The binder covers a face of the plasmid stabilization system protein ParE where two helices lie beside an N-terminal strand. Nonpolar side chains run through this surface, with acidic and basic residues around them.

The target sequence is: MEVKVLWSDTALGQLEDIYSYYKEKASPTVARKIVKKLIEVSLILESNPMVGVLEPLLKGRVYGKEYRFLVEKNYKIIYCFNANIVEVMAVFDARQNPEKLKALTD

The binder is an antibody Fv, and its starting sequence is: VH: EVQLVQSGAEVKKPGSSVKVSCKASGGFGIFDVISWVRQAPGQGLEWMGAIIPVIDFTNYAQKFQGRVTITADESTSTAYMELSSLRSEDTAVYYCAREIFNKGPLDYWGQGTLVTVSS VL: NFMLTQPHSVSESPGKTVTISCTRSSGSIGVNSVQWYQQRPGSAPTTVIYENNKRPSGVPDRFSGSIDSSSNSASLTISGLKTEDEADYYCQSGKSVPLILIFGGGTKLTVL

In silico complex, binder last:
């Protein structure tokens, strides 16, 4: 069964913010490597969409949705899976206040 | 508006390689995807592979794995497709085309580059 | 990966309506968006439908697209056919991650 992986506008914007941050603070090479790796980590979701850890802070906040995450370095890749579609909802910096994650469901 | 301008037609011998360029006016955004699509005479469109130039993320069609290399130079806003070990059935028009990652469609196409492989 | 199958050719008279089918071999047609391209001889393809049923700016509203889950297919419908619609038409689908595109075999539309 084929699973489609989509990236929300929010998640794409966060990838762009990550790229811009590291391009300025380190180098274009470092920025490229980090963003490439975040995208590569999400590729496992095409074959194994349930592999991510359930996100307890988002449990039950939206009817019919279970939020899961993958981890790459300091980032949580937050996604949900329903009807053969994985939607990557956010790329969240795990060093931030975890309560900020709830803004995804507002 | 993005324009994609490709390098000129080429005539190649079997066993050689060809490298086609595709320059994007206005540069590459972080989520621009450049696909390479070929079309043999009288035949349909065949996807060869793609690159996200800014992050150097590539993927190739299984049929071309091992023979095709897709690269990009962000500073010159140019993507490249190199096909090695050319055969007569590689005679085709080679297109580059752009989409936005995860958004489709291929909304801008280059003019095409005819590559002729003959002895 | 899956295949997209189109009829080899279709023909219809000016002013009539034609529908070009695009059948997906495995997995659901609805999982991945379907695009349609028009190609005239000697020219690069141009988009006439994207995201199953949306038209780019400048494409006449007589071009429409649809999805049918029961037949696992997409369709391009052209009403009010004009001789200028004579072209090859390709459906395209695929996965954005890991960047895979799949084209149908193409349909030659003749307007008689």
């Amino acid at each position: 069964m084929e699973v489609k992986v989509l990236w929300s506008d929010t998640a794409l914007g966060q990838l762009e913010d990550i790229y811009s941050y590291y391009k300025e603070k380190a180098s274009p090479t470092v920025a490229r490597k980090i963003v490439k790796k975040l995208i590569e980590v999400s590729l496992i979701l095409e074959s194994n969409p349930m592999v991510g850890v359930l996100e307890p802070l988002l449990k039950g906040r939206v009817y019919g949705k279970e939020y899961r995450f993958l981890v790459e370095k300091n980032y949580k890749i937050i996604y949900c899976f329903n009807a053969n579609i994985v939607e990557v909802m956010a790329v969240f910096d795990a060093r931030q206040n975890p309560e900020k994650l709830k803004a995804l469901t507002d | 508006e993005v324009q994609l301008v490709q390098s000129g037609a080429e005539v190649k011998k079997p066993g050689s390689s060809v490298k086609v360029s595709c320059k994007a006016s206005g540069g590459f955004g972080i989520f621009d995807v450049i696909s390479w699509v070929r079309q043999a005479p009288g035949q349909g469109l065949e996807w060869m592979g793609a690159i996200i130039p800014v992050i150097d993320f590539t993927n190739y069609a299984q049929k071309f794995q091992g023979r095709v290399t897709i690269t990009a130079d962000e500073s010159t806003s140019t993507a490249y497709m190199e096909l090695s070990s050319l055969r007569s059935e590689d005679t085709a028009v080679y297109y580059c085309a752009r989409e936005i990652f995860n958004k489709g469609p291929l909304d801008y196409w280059g003019q095409g580059t005819l590559v002729t492989v003959s002895s | 990966n899956f295949m997209l199958t189109q009829p080899h050719s279709v023909s219809e008279s000016p002013g009539k309506t034609v529908t070009i089918s695009c059948t997906r071999s495995s997995g659901s047609i609805g999982v991945n968006s379907v695009q349609w391209y028009q190609q005239r001889p000697g020219s690069a393809p141009t988009t006439v439908i994207y995201e199953n049923n949306k038209r780019p700016s400048g494409v006449p509203d007589r071009f429409s697209g649809s999805i049918d889950s029961s037949s696992n297919s997409a369709s391009l419908t052209i009403s009010g056919l004009k001789t200028e619609d004579e072209a090859d038409y390709y459906c395209q689908s695929g996965k954005s991650v890991p960047l895979i595109l799949i084209f149908g075999g193409g349909t030659k539309l003749t307007v008689l």

Residues are numbered sequentially along each chain, not by an antibody convention. All structures and binding effects described here come from computation, not measurement.

At the start, CDR-H1 lies against the target's first helix at Leu12, Leu15, Glu16 and Tyr19, while CDR-H2 mainly follows the second, from Arg32 to Glu40. CDR-H3 reaches target Leu6, Trp7, Asp9 and Leu12, and the light chain rests on target Lys4 and Leu43. Each step is made on the best design so far and judged against it.

The first step is heavy-chain I52M, in CDR-H2, and the predicted verdict is a gain. Heavy-chain Ile52 has no consistent contact with the target, whereas methionine just reaches Ile39 on the target's second helix. The longer, more flexible side chain may fill space at this nonpolar patch, although so light a touch is a thin explanation, and the salt bridge from heavy-chain Glu74 to target Arg32 drops out. The edit is carried forward.

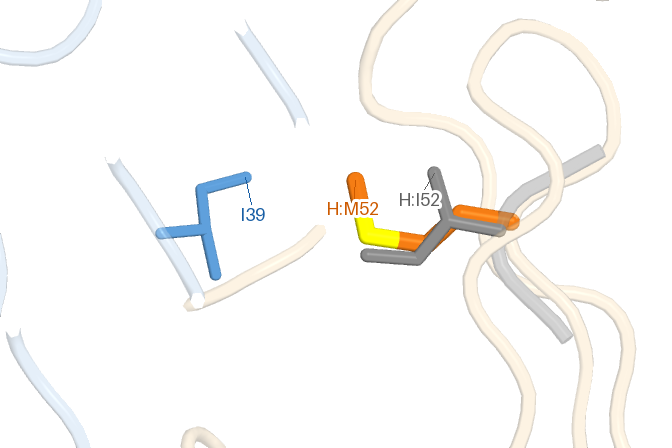
Heavy-chain I52M beside target Ile39, with the old side chain in gray, the new one in orange and the target in blue. These views use one predicted model apiece and draw its polar contacts as dashes; some don't hold up in repeat predictions, and the text doesn't count them.

If you make heavy-chain F101L, in CDR-H3, predicted binding goes down. Heavy-chain Phe101 lies against target Trp7, Leu12 and Ile39, tying together the strand and both helices. Leucine only grazes Leu12, so it is probably too small to span this site. Elsewhere, heavy-chain Ile55 gains contact with target Lys36 and light-chain Val31 loses target Lys4. Phenylalanine stays.

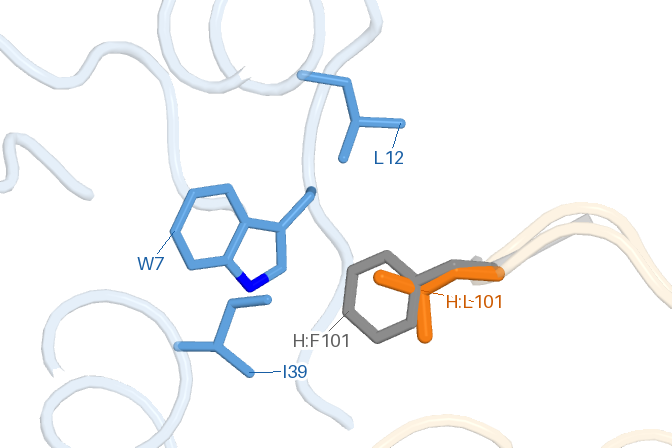
Heavy-chain F101L with target Trp7, Leu12 and Ile39.

Consider heavy-chain N102W, next along the loop. It is predicted to hurt binding badly. Heavy-chain Asn102 sits against target Leu6 and Trp7 and hydrogen-bonds to the Trp7 backbone. Tryptophan touches target Trp7 and Leu12 but gives up that bond. CDR-H2 also suffers, as heavy-chain Val54 loses its backbone hydrogen bond to target Arg32 and heavy-chain Ile55 leaves target Val35. A bulky ring seems a poor substitute for a small amide that pairs with the strand's backbone, and the edit is dropped.

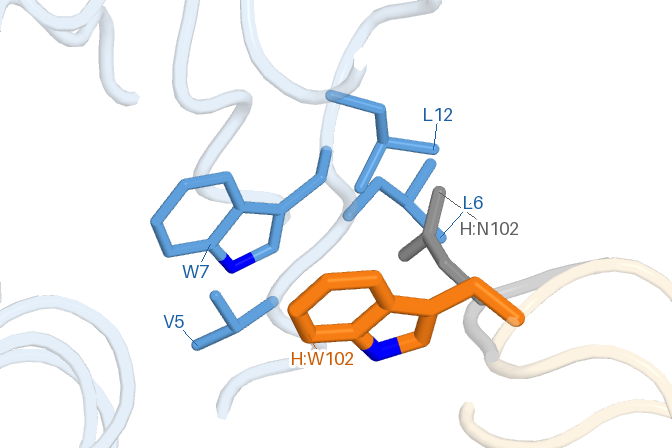
Heavy-chain N102W with target Val5, Leu6, Trp7 and Leu12.

The heavy-chain I55E variant, in CDR-H2, is expected to lose affinity. Isoleucine here touches target Val35. Glutamate reaches Val35, Lys36 and Ile39, and the salt bridge between heavy-chain Glu74 and target Arg32 returns. The added contacts would not suggest a loss; the likely cost is taking a carboxylate out of water and placing it against nonpolar side chains. Isoleucine is retained.

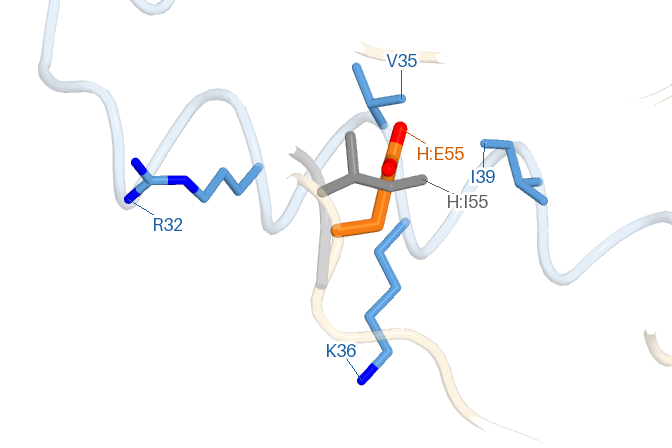
Heavy-chain I55E with target Arg32, Val35, Lys36 and Ile39.

For heavy-chain F101Y, computed affinity is far lower than in the best design so far. Tyrosine has the same target neighbors as phenylalanine, Trp7, Leu12 and Ile39, but only brushes each. Its hydroxyl presumably finds neither room nor a polar partner and keeps the ring from seating. Together with the leucine result, this suggests a site selective for both shape and nonpolar character. The edit is set aside.

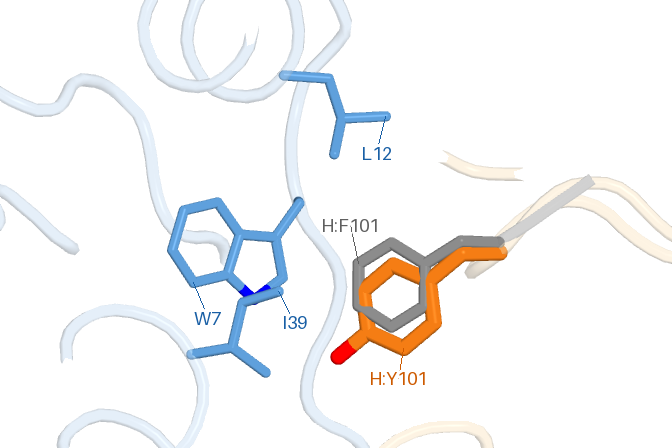
Heavy-chain F101Y with target Trp7, Leu12 and Ile39.

The next step pairs heavy-chain I30L with light-chain N32E, and the modelled verdict is a gain. In CDR-H1, leucine lies against target Glu16 and Tyr19 just as isoleucine does. In CDR-L1, asparagine has no stable contact, while glutamate settles against target Lys4, an opposite charge, though it also approaches the like charge of target Glu2. Target Lys36 trades contact with heavy-chain Phe57 for heavy-chain Ile55, and heavy-chain Asn102 slips off target Leu6. Either a better leucine fit or the new lysine contact could be responsible, and neither edit is tested alone. Both are carried forward.

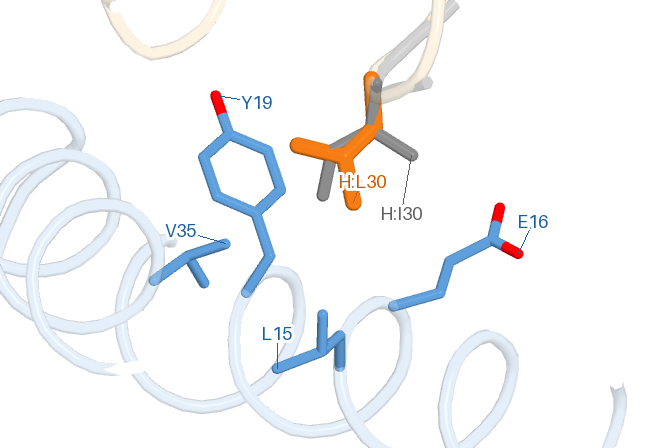
Heavy-chain I30L with target Leu15, Glu16, Tyr19 and Val35.

If you make light-chain K95R, in CDR-L3, predicted binding stays about where it is. Lysine forms a salt bridge with target Glu46, and arginine bridges to both Glu46 and Glu2. Either positive side chain appears to serve these acids, perhaps because an extra ion pair adds little when it competes with water. Lysine stays.

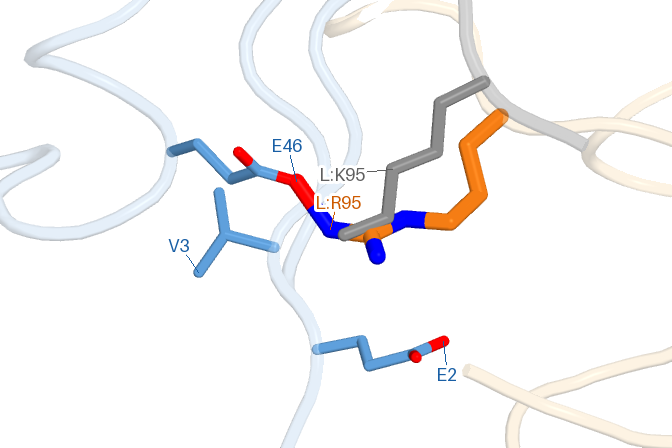
Light-chain K95R with target Glu2, Val3 and Glu46.

Now take heavy-chain K103G, in CDR-H3. It makes little difference to computed binding. Removing the side chain removes a salt bridge to target Asp9, while neighboring heavy-chain Asn102 regains contact with target Leu6. The bridge may be worth little, or a more flexible loop may repay its loss. The edit is not adopted.

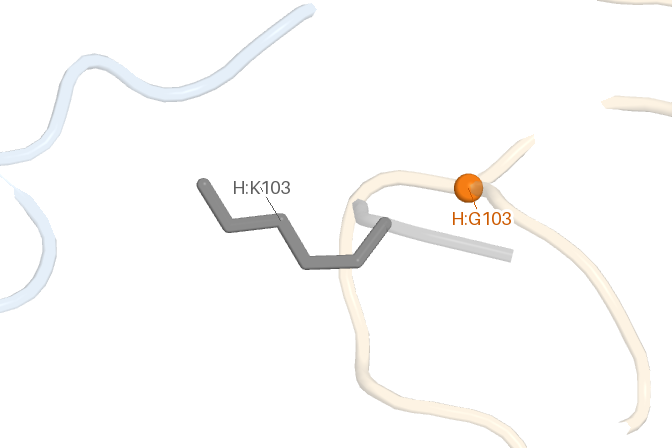
Heavy-chain K103G, with the old binder laid onto the new pose and no target residue close enough to be drawn.

The heavy-chain V54T variant, in CDR-H2, is predicted to lose affinity. Valine and threonine both rest on target Tyr19, and light-chain Val97 picks up target Ser42, so the contacts alone do not explain the loss. The two side chains have nearly the same shape, which suggests that the tyrosine ring prefers a methyl group to a hydroxyl beside it. Valine is kept.

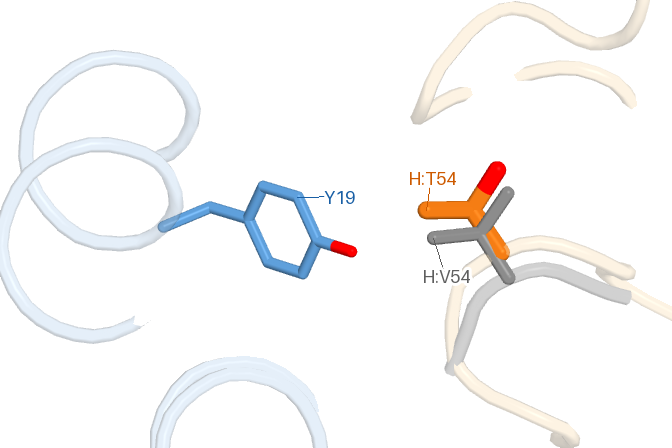
Heavy-chain V54T with target Tyr19.

With light-chain S26Y, in CDR-L1, modelled affinity is similar to that of the best design so far. Serine only skims target Glu2, and the much larger tyrosine does no more. The position seems too peripheral for the ring to find useful surface, and serine remains.

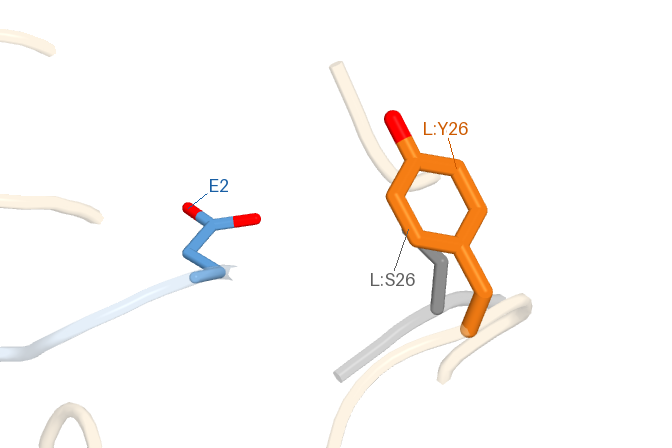
Light-chain S26Y with target Glu2.

Heavy-chain F31N and heavy-chain I55Y come together in the following step, and the predicted verdict is a loss. In CDR-H1, phenylalanine covers target Leu12 and Leu15, whereas asparagine instead hydrogen-bonds to target Glu16. Heavy-chain Ile55 touches target Arg32, Val35 and Lys36, while tyrosine shifts to Tyr19, Val35 and Ile39. Heavy-chain Asp56 and Asn102 also gain contact with target Arg32 and Leu6, respectively, and heavy-chain Glu74 hydrogen-bonds to target Tyr19. Uncovering the two leucines plausibly outweighs these additions, but the tyrosine could also be at fault. Neither edit is kept.

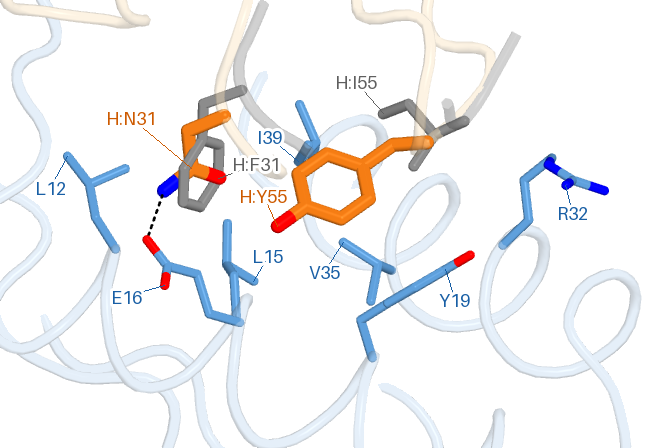
Heavy-chain I55Y and F31N with target Leu12, Leu15, Glu16, Tyr19, Arg32, Val35 and Ile39.

If you combine heavy-chain L30F with heavy-chain I55Y, expected binding goes down. Phenylalanine keeps leucine's contacts with target Glu16 and Tyr19. The new tyrosine holds target Val35 and Lys36 but exchanges Arg32 for Tyr19. Two larger rings now converge on target Tyr19 and may crowd it. Because I55Y appears in both losing pairs it is a reasonable suspect, though no variant isolates it. Both edits are dropped.

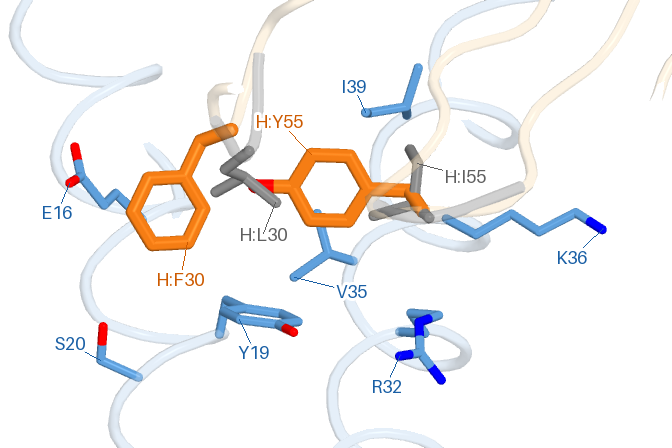
Heavy-chain I55Y and L30F with target Glu16, Tyr19, Ser20, Arg32, Val35, Lys36 and Ile39.

Turn to light-chain V31L, in CDR-L1. It helps predicted binding. Valine touches target Lys4 and Ile85; leucine keeps Lys4 and reaches Glu2 and Asn84 in place of Ile85. Heavy-chain Asn102 also recovers target Leu6. The longer side chain probably fits better where the target's N-terminus passes the loop carrying Asn84, using the nonpolar portions of otherwise polar residues. The edit is carried forward.

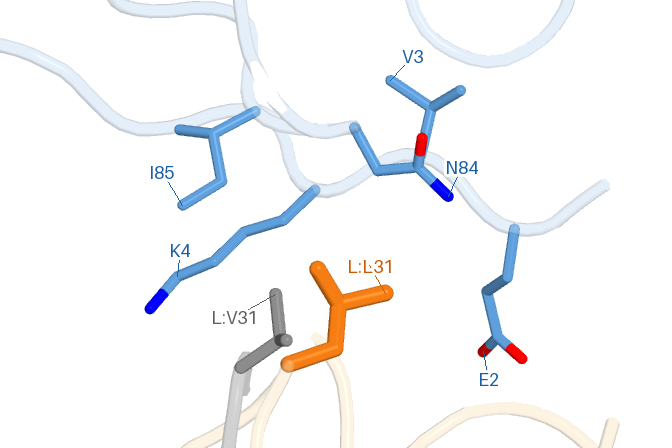
Light-chain V31L with target Glu2, Val3, Lys4, Asn84 and Ile85.

The variant with heavy-chain I55E and light-chain P98Y is expected to lose a great deal of affinity. In CDR-L3, proline rests on target Leu43, while tyrosine touches Leu43 and Glu46 and hydrogen-bonds to both, through the backbone in the case of Leu43. CDR-H2, however, loosens. Glutamate keeps target Lys36 but loses Val35, heavy-chain Met52 and Phe57 both leave target Ile39, and heavy-chain Asp56 loses its backbone hydrogen bond to target Lys36. This agrees with the earlier penalty for I55E, but the tyrosine may contribute to the larger loss. Neither edit is adopted.

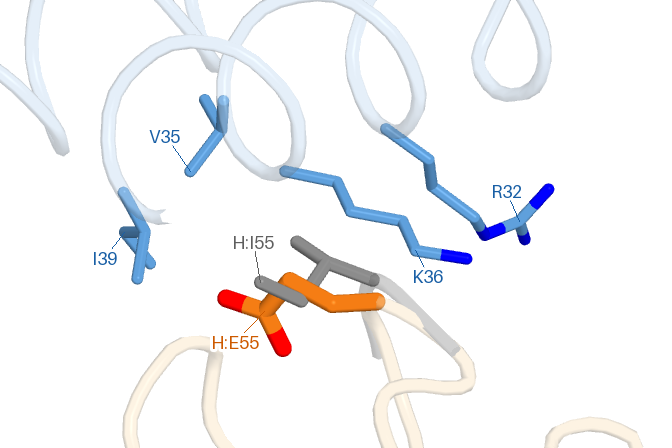
Heavy-chain I55E with target Arg32, Val35, Lys36 and Ile39.

For heavy-chain D56E, in CDR-H2, computed affinity is about level with the best design so far. The backbone hydrogen bond to target Lys36 survives, as is reasonable for a bond that does not use the edited side chain. Glutamate adds contact with target Arg32 while heavy-chain Phe57 loses target Ile39, and the two changes may offset each other. Aspartate stays.

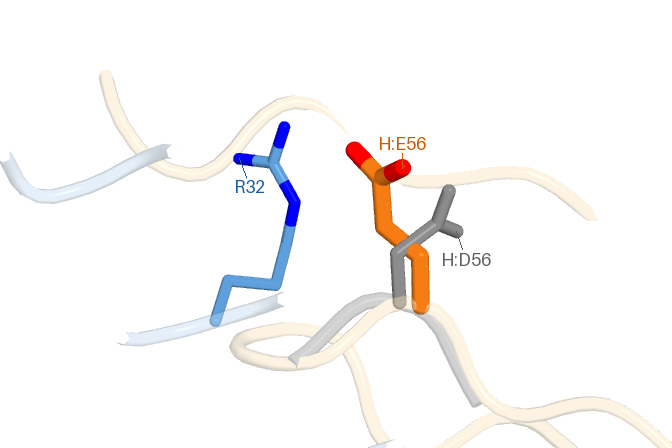
Heavy-chain D56E with target Arg32.

On light-chain P98L, the predicted verdict is neutral. Leucine keeps proline's contact with target Leu43 and extends to Glu46, and light-chain Leu31 gains a backbone hydrogen bond to target Lys4. Meanwhile, light-chain Lys95 loses its salt bridges to target Glu2 and Glu46. The trade appears roughly even, and proline is retained.

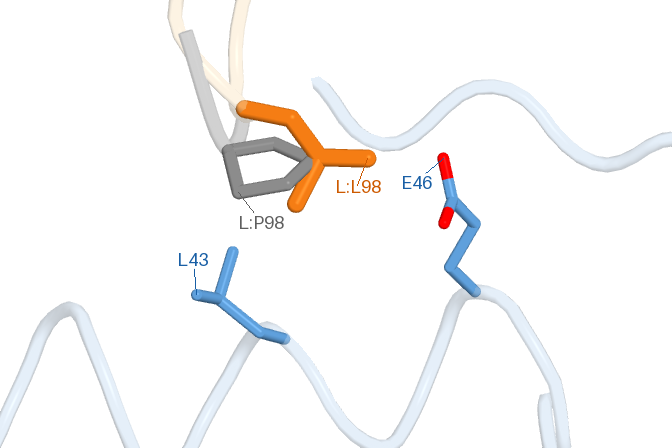
Light-chain P98L with target Leu43 and Glu46.

The best design overall carries heavy-chain I30L and I52M with light-chain V31L and N32E. It is predicted to bind far better than the start, and its interface is modelled with confidence.

Its sequence is: VH: EVQLVQSGAEVKKPGSSVKVSCKASGGFGLFDVISWVRQAPGQGLEWMGAIMPVIDFTNYAQKFQGRVTITADESTSTAYMELSSLRSEDTAVYYCAREIFNKGPLDYWGQGTLVTVSS VL: NFMLTQPHSVSESPGKTVTISCTRSSGSIGLESVQWYQQRPGSAPTTVIYENNKRPSGVPDRFSGSIDSSSNSASLTISGLKTEDEADYYCQSGKSVPLILIFGGGTKLTVL

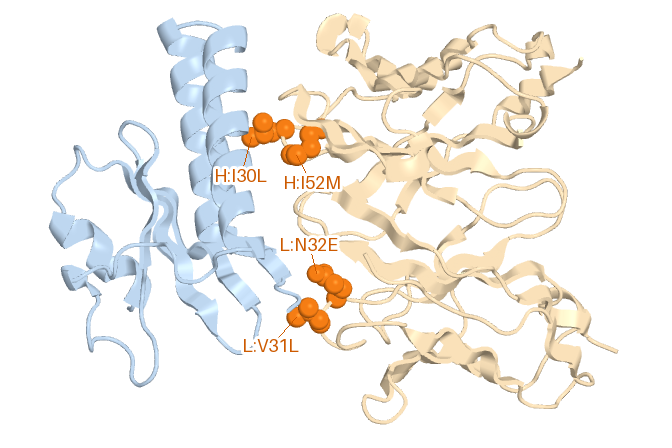
The whole final complex, with the target in pale blue, the binder in pale orange and the side chains that differ from the start as orange spheres.

Against this face of ParE, the predictions favor closely fitted nonpolar side chains together with a hydrogen bond to the strand's backbone. The sharpest preferences are in CDR-H3: heavy-chain Phe101 among target Trp7, Leu12 and Ile39, and the small polar heavy-chain Asn102 at the Trp7 backbone. In CDR-H2, they favor hydrophobic heavy-chain Met52, Val54 and Ile55 against target Ile39, Tyr19 and Val35, respectively. Heavy-chain Leu30 and Phe31 cover the first helix and are worth keeping, though the evidence comes only from paired edits. Heavy-chain Phe57 lies along the second helix but is untested.

On the light-chain side, the predictions favor Leu31 near target Lys4, with light-chain Glu32 beside it supported only as part of a pair. There is more latitude at light-chain positions 26, 95 and 98 and heavy-chain positions 56 and 103, where the substitutions tried change predicted binding little. The edits to avoid are a smaller or hydroxyl-bearing side chain at heavy-chain 101, a bulky ring at heavy-chain 102, polarity at heavy-chain 54, and negative charge or possibly tyrosine at heavy-chain 55. In these models, extra salt bridges and hydrogen bonds do not make up for disturbing the nonpolar fit against the helices.